User: The target is a Clostridium protein annotated as thiol-disulfide isomerase and thioredoxin, possibly just one domain of it: MVKLNSLQEIEEYIKSNDISFLYFGNETCGVCTALLPKIIEILKRYPNIKMAYIEIDDVKLAMERYSIFTIPVILLYVEGKETIREARFISVNDVEEKLKRISTIYK

The starting binder is a nanobody: DVQLVESGGGLVQPGGSLRLSCAASESLSPIYFMAWYRQGPGEQRELVAVISSRGDTDYADSVKGRFTISRDNAKNMVYLLMSNLRPEDTAVYYCNRYDREPWGQGTQVTVSS

Where do they meet?

Advisor: The site spans the target's strand residues Val78 and Lys81 to Arg85, helix residues Lys98, Arg101, Ile102 and Ile105, and loop residues Glu79, Tyr106 and Lys107. All three nanobody CDR loops reach it. Numbering is sequential along each chain, with no antibody scheme. Every structure and outcome here is computed, not measured.

User: The binder's Tyr98, in CDR3, lies against the target's Lys98 and Arg101. Can you tell me whether Y98H damages the interface?

Advisor: Yes, binding likely suffers. The mutant has no reliable pose, so its contacts are unknown. Histidine's smaller ring may cover less of those long side chains.

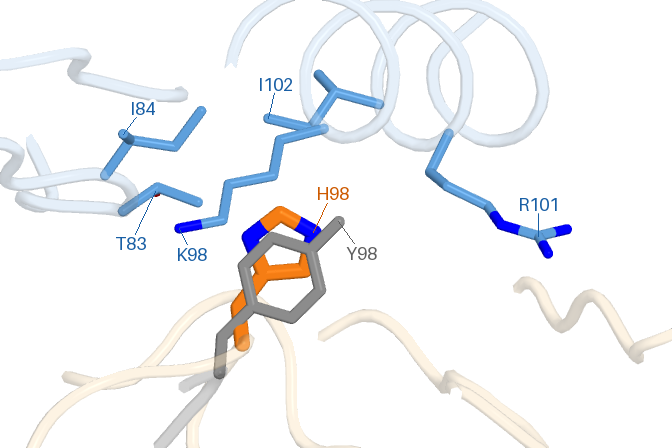
Y98H near the target's Lys98 and Arg101, with the old side chain gray, the new one orange and target residues blue. Throughout, dashed lines are the polar contacts of just the one model drawn; the description keeps to bonds found in a majority of the models.

User: The binder's neighboring Asp99 forms a salt bridge with the target's Lys98. Is the D99N mutant a poorer binder than the running best, still the starting design?

Advisor: Yes, it is predicted to be poorer, and its placement is uncertain. Asparagine gives up the charge while remaining polar, perhaps offering nothing in exchange.

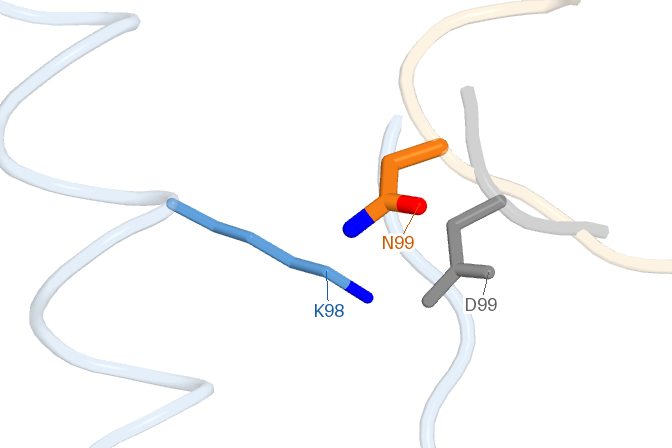
D99N beside the target's Lys98.

User: Arg100 in the binder's CDR3 pairs with the target's Glu82 and rests against the similarly charged Arg85. What happens if we go with R100K?

Advisor: Predicted binding gets weaker, with no dependable pose. Lysine keeps the charge, so arginine's reach or its flat, hydrogen-bonding guanidinium group may matter.

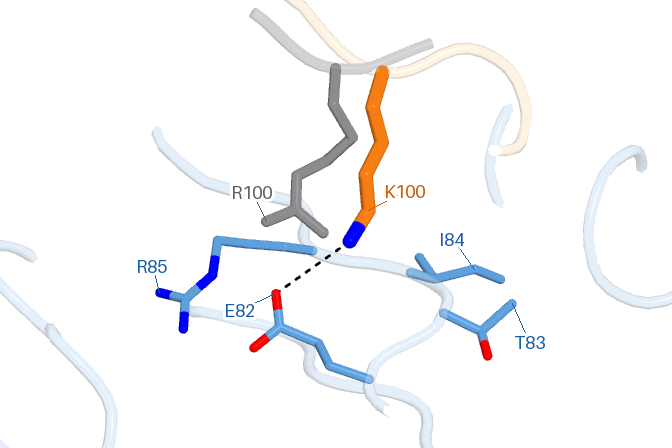
R100K with the target's Glu82 through Arg85.

User: Back to the binder's Tyr98, against the target's Lys98 and Arg101. Does the design bind worse after Y98K?

Advisor: Yes, it is expected to bind worse, and how it docks is unclear. Lysine removes the ring and probably brings positive charge to an already positive patch.

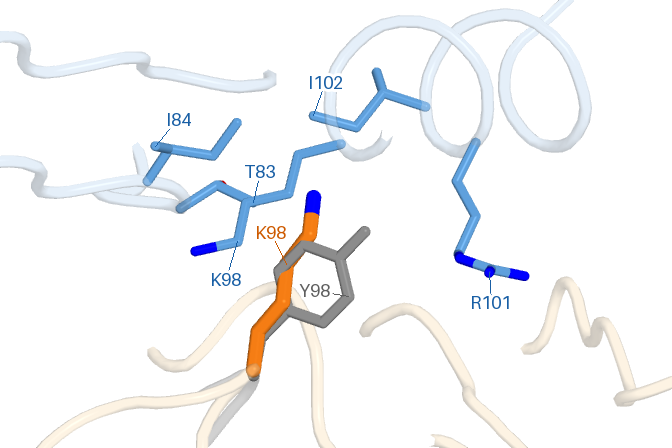
Y98K laid onto the earlier design's pose, near the target's Lys98 and Arg101.

User: In CDR1, the binder's Tyr32 nestles against the target's Val78, Lys81 and Tyr106. Does Y32G sacrifice binding strength?

Advisor: Yes, predicted strength falls, and no convincing pose emerges. Glycine likely leaves a gap where the ring sits and may also loosen the loop.

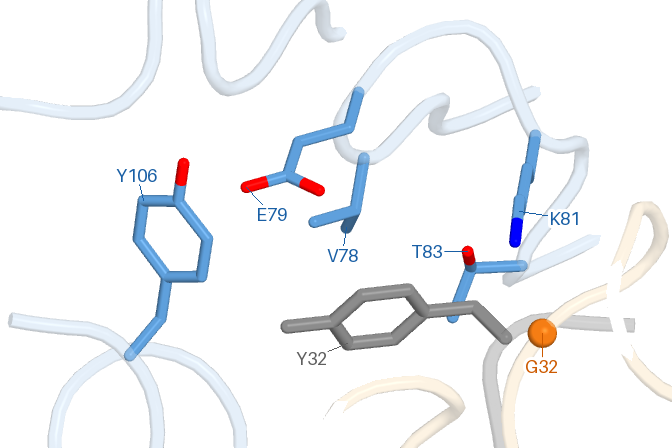
Y32G laid onto the earlier design's pose, with the target's Val78, Lys81 and Tyr106.

User: Would Y98G, removing the binder side chain that meets the target's Lys98 and Arg101, damage the interface?

Advisor: Yes, binding likely suffers, though the geometry is unresolved. Glycine adds no charge or bulk, which suggests that tyrosine's own packing is useful.

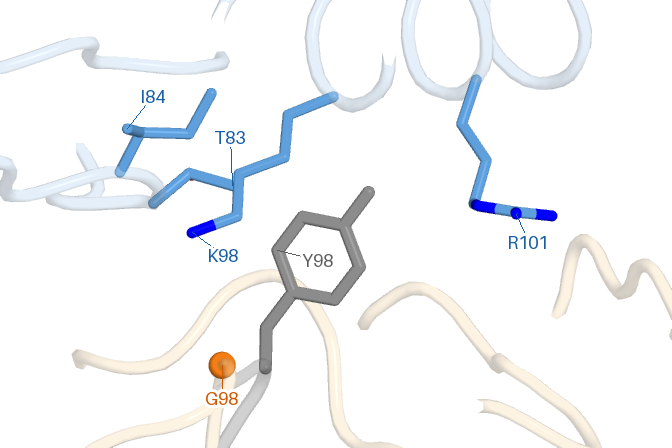
Y98G laid onto the earlier design's pose, by the target's Lys98 and Arg101.

User: The binder's Phe33, in CDR1, touches the target's Thr83, Ile102 and Ile105. Is the F33Y mutant poorer than the running best?

Advisor: Yes, it is a poorer binder in the prediction, without a trustworthy pose. The added hydroxyl may crowd this largely nonpolar patch or be buried without a partner.

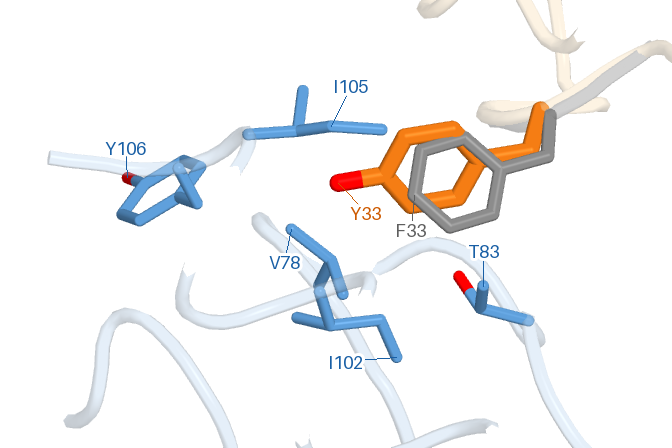
F33Y laid onto the earlier design's pose, with the target's Thr83, Ile102 and Ile105.

User: In CDR2, the binder's Arg54 lies along the target's Glu79 and makes a salt bridge with it. What happens with R54I?

Advisor: Computed binding weakens, and the mutant cannot be placed with confidence. Isoleucine cannot pair with a carboxylate, so the missing salt bridge is a plausible cause.

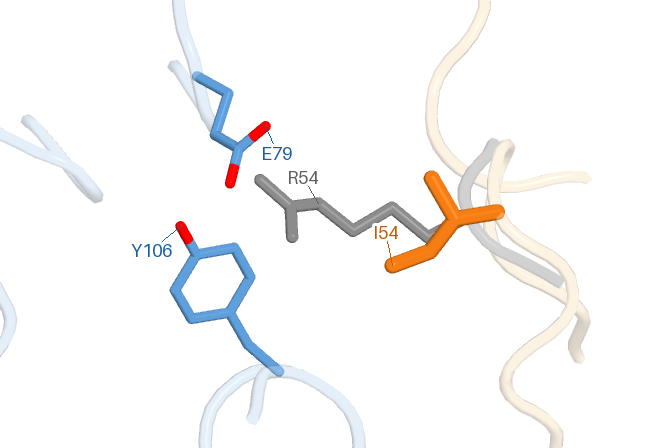
R54I near the target's Glu79 and Tyr106.

User: Y98E puts an acid where the binder's tyrosine meets the target's Lys98 and Arg101. Is the result a worse binder?

Advisor: Yes, it is predicted to bind worse, and its pose is in doubt. Complementary charge apparently cannot replace the ring. With histidine, lysine and glycine also falling short, a broad aromatic surface seems to suit this position.

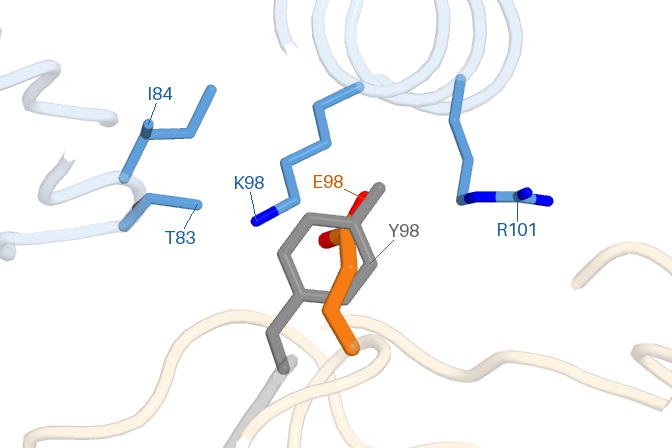
Y98E with the target's Lys98 and Arg101.

User: Does Y32F, at the binder's contact with the target's Val78, Lys81 and Tyr106, cost binding strength?

Advisor: No, predicted strength is about the same. Phe32 keeps those contacts and adds the target's Glu79, while the binder's Tyr98 picks up the target's Ile84. Taken with the glycine mutant, this suggests the ring matters more than the hydroxyl. The running best keeps tyrosine.

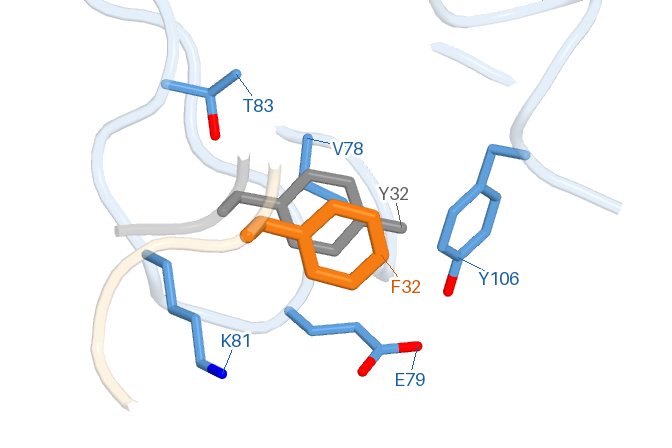
Y32F among the target's Val78, Glu79, Lys81 and Tyr106.

User: The binder's Pro30, in CDR1, only grazes the target's Lys81. Can you tell me whether P30D harms the interface?

Advisor: No, it likely benefits binding, and the change joins the running best. Asp30 still just brushes Lys81. Elsewhere, the binder's Asp99 loses its salt bridge to the target's Lys98, and its Arg100 stops packing against the target's Arg85. These contacts don't explain the gain; longer-range attraction to Lys81 or altered loop flexibility might contribute.

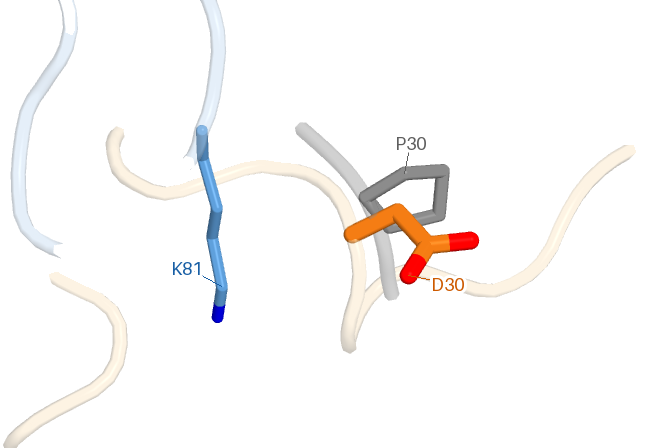
P30D beside the target's Lys81.

User: The binder's Val50, in CDR2, sits against the target's Ile105. Is V50W poorer than the running best, which now carries P30D?

Advisor: Yes, the prediction is a poorer binder with no settled pose. Tryptophan is probably too bulky for a space that valine fits.

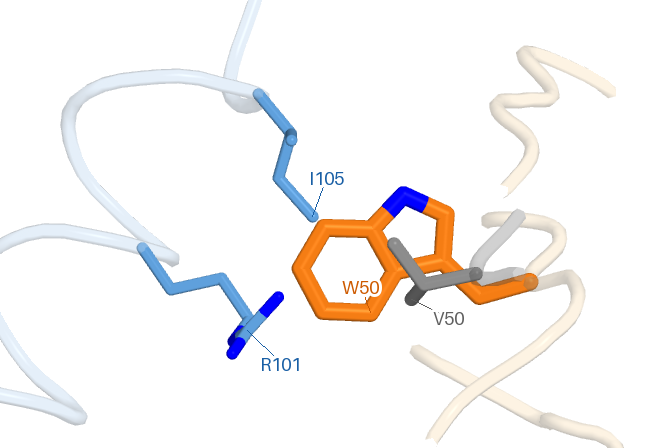
V50W near the target's Arg101 and Ile105.

User: In the running best, Phe33 rests on the target's Ile102 and Ile105. What happens to binding with F33H?

Advisor: It is predicted to get far weaker, and no credible arrangement appears. A smaller, polar ring is probably a poor partner for isoleucines. Like tyrosine, histidine brings polarity to a spot that seems to prefer plain hydrocarbon.

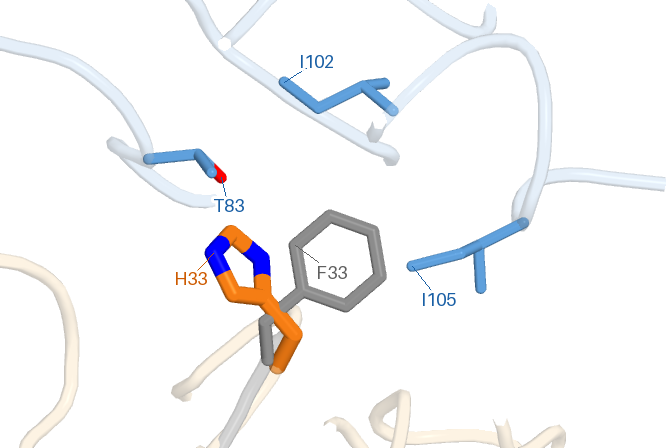
F33H laid onto the earlier design's pose, with the target's Thr83, Ile102 and Ile105.

User: The binder's Asp99 now makes only glancing contact with the target's Lys98. Is the design worse after D99L?

Advisor: No, it is predicted to bind far better, so D99L is carried forward alongside P30D. Leu99 packs against the target's Lys98 and Ile102. The binder's Tyr98 gains the target's Ile105, while losing contact with Ile102 and a hydrogen bond to the Lys98 backbone. Leucine likely suits the isoleucine and the hydrocarbon stem of the lysine. That would also fit D99N, which drops the charge without supplying a nonpolar surface.

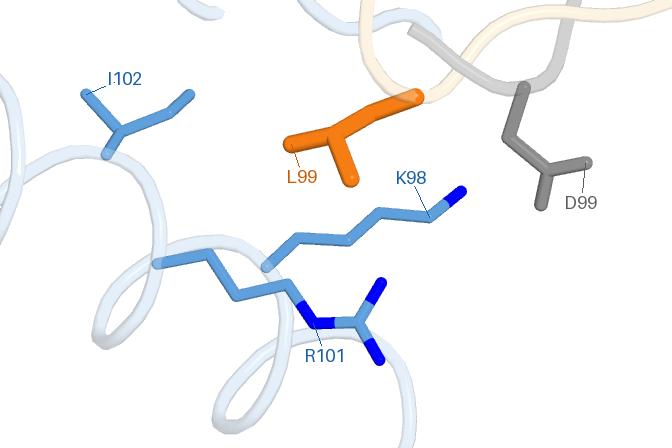
D99L with the target's Lys98, Arg101 and Ile102.

User: The binder's Ser53, in CDR2, hardly reaches the target's Lys81. Does S53I give up binding strength?

Advisor: No, predicted strength improves, and this change is kept too. Ile53 packs against Lys81, and the binder's Arg100 gains a hydrogen bond to the backbone of the target's Thr83. The larger nonpolar side chain probably covers lysine carbons that serine leaves exposed.

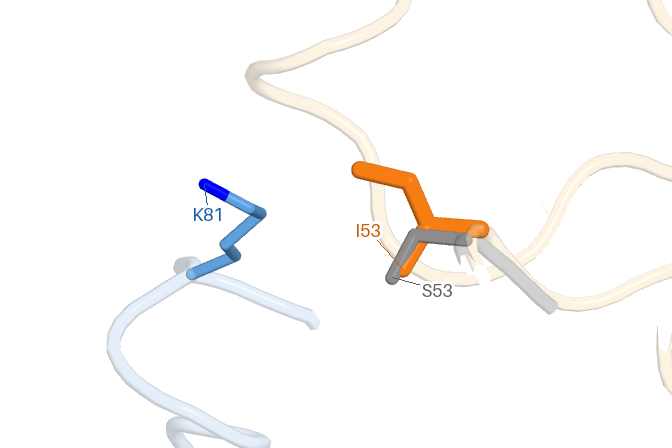
S53I next to the target's Lys81.

User: The binder's Arg54 still has its salt bridge to the target's Glu79. Would R54P damage the interface?

Advisor: Yes, binding likely suffers. Pro54 makes no consistent contact with the target, and the binder's Tyr32 loses a hydrogen bond to Glu79. Proline may distort the loop, but it shares with isoleucine an inability to form the salt bridge, which is the simpler explanation. Arginine stays.

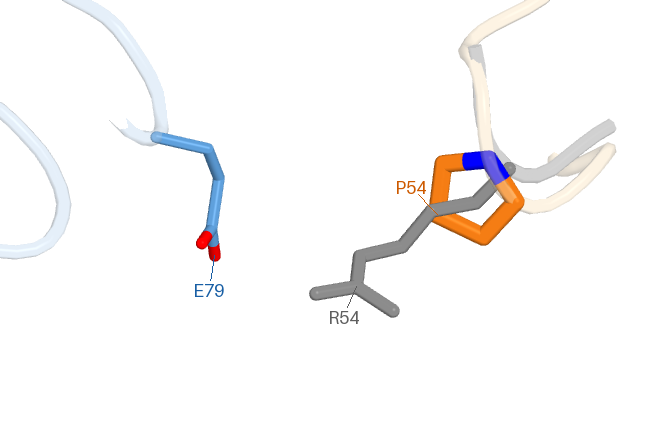
R54P near the target's Glu79.

User: Which design is best overall?

Advisor: The one combining P30D, S53I and D99L. It is predicted to bind far better than the start, with a confidently modelled interface, though real binding is unknown.

Its sequence is: DVQLVESGGGLVQPGGSLRLSCAASESLSDIYFMAWYRQGPGEQRELVAVISIRGDTDYADSVKGRFTISRDNAKNMVYLLMSNLRPEDTAVYYCNRYLREPWGQGTQVTVSS

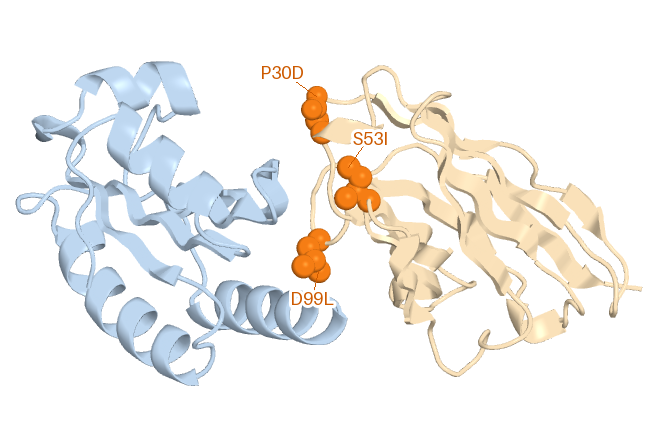
The whole final complex, with the target pale blue, the binder pale orange and the side chains that differ from the start as orange spheres.

User: What does this target want from a binder?

Advisor: The predictions favor nonpolar packing along the target's helix, from Lys98 to Ile105. The binder supplies it with phenylalanine at 33, a compact valine at 50, tyrosine at 98 and leucine at 99. Toward the target's Val78 and Tyr106, they favor an aromatic ring at binder position 32, either tyrosine or phenylalanine.

The target's lysines can serve as packing surfaces, as the binder's Ile53 and Leu99 suggest. Its acids appear to want arginine, with binder Arg54 meeting Glu79 and binder Arg100 meeting Glu82. Aspartate is favored over proline at binder position 30, for unclear reasons.

In the binder, the predictions argue against polar groups at 33, a bulky ring at 50, asparagine at 99, losing the ring at 32, and replacing Tyr98 or either of those arginines, even with lysine at 100. Most of those mutants lack a reliable pose, so the structural reasons remain inferences.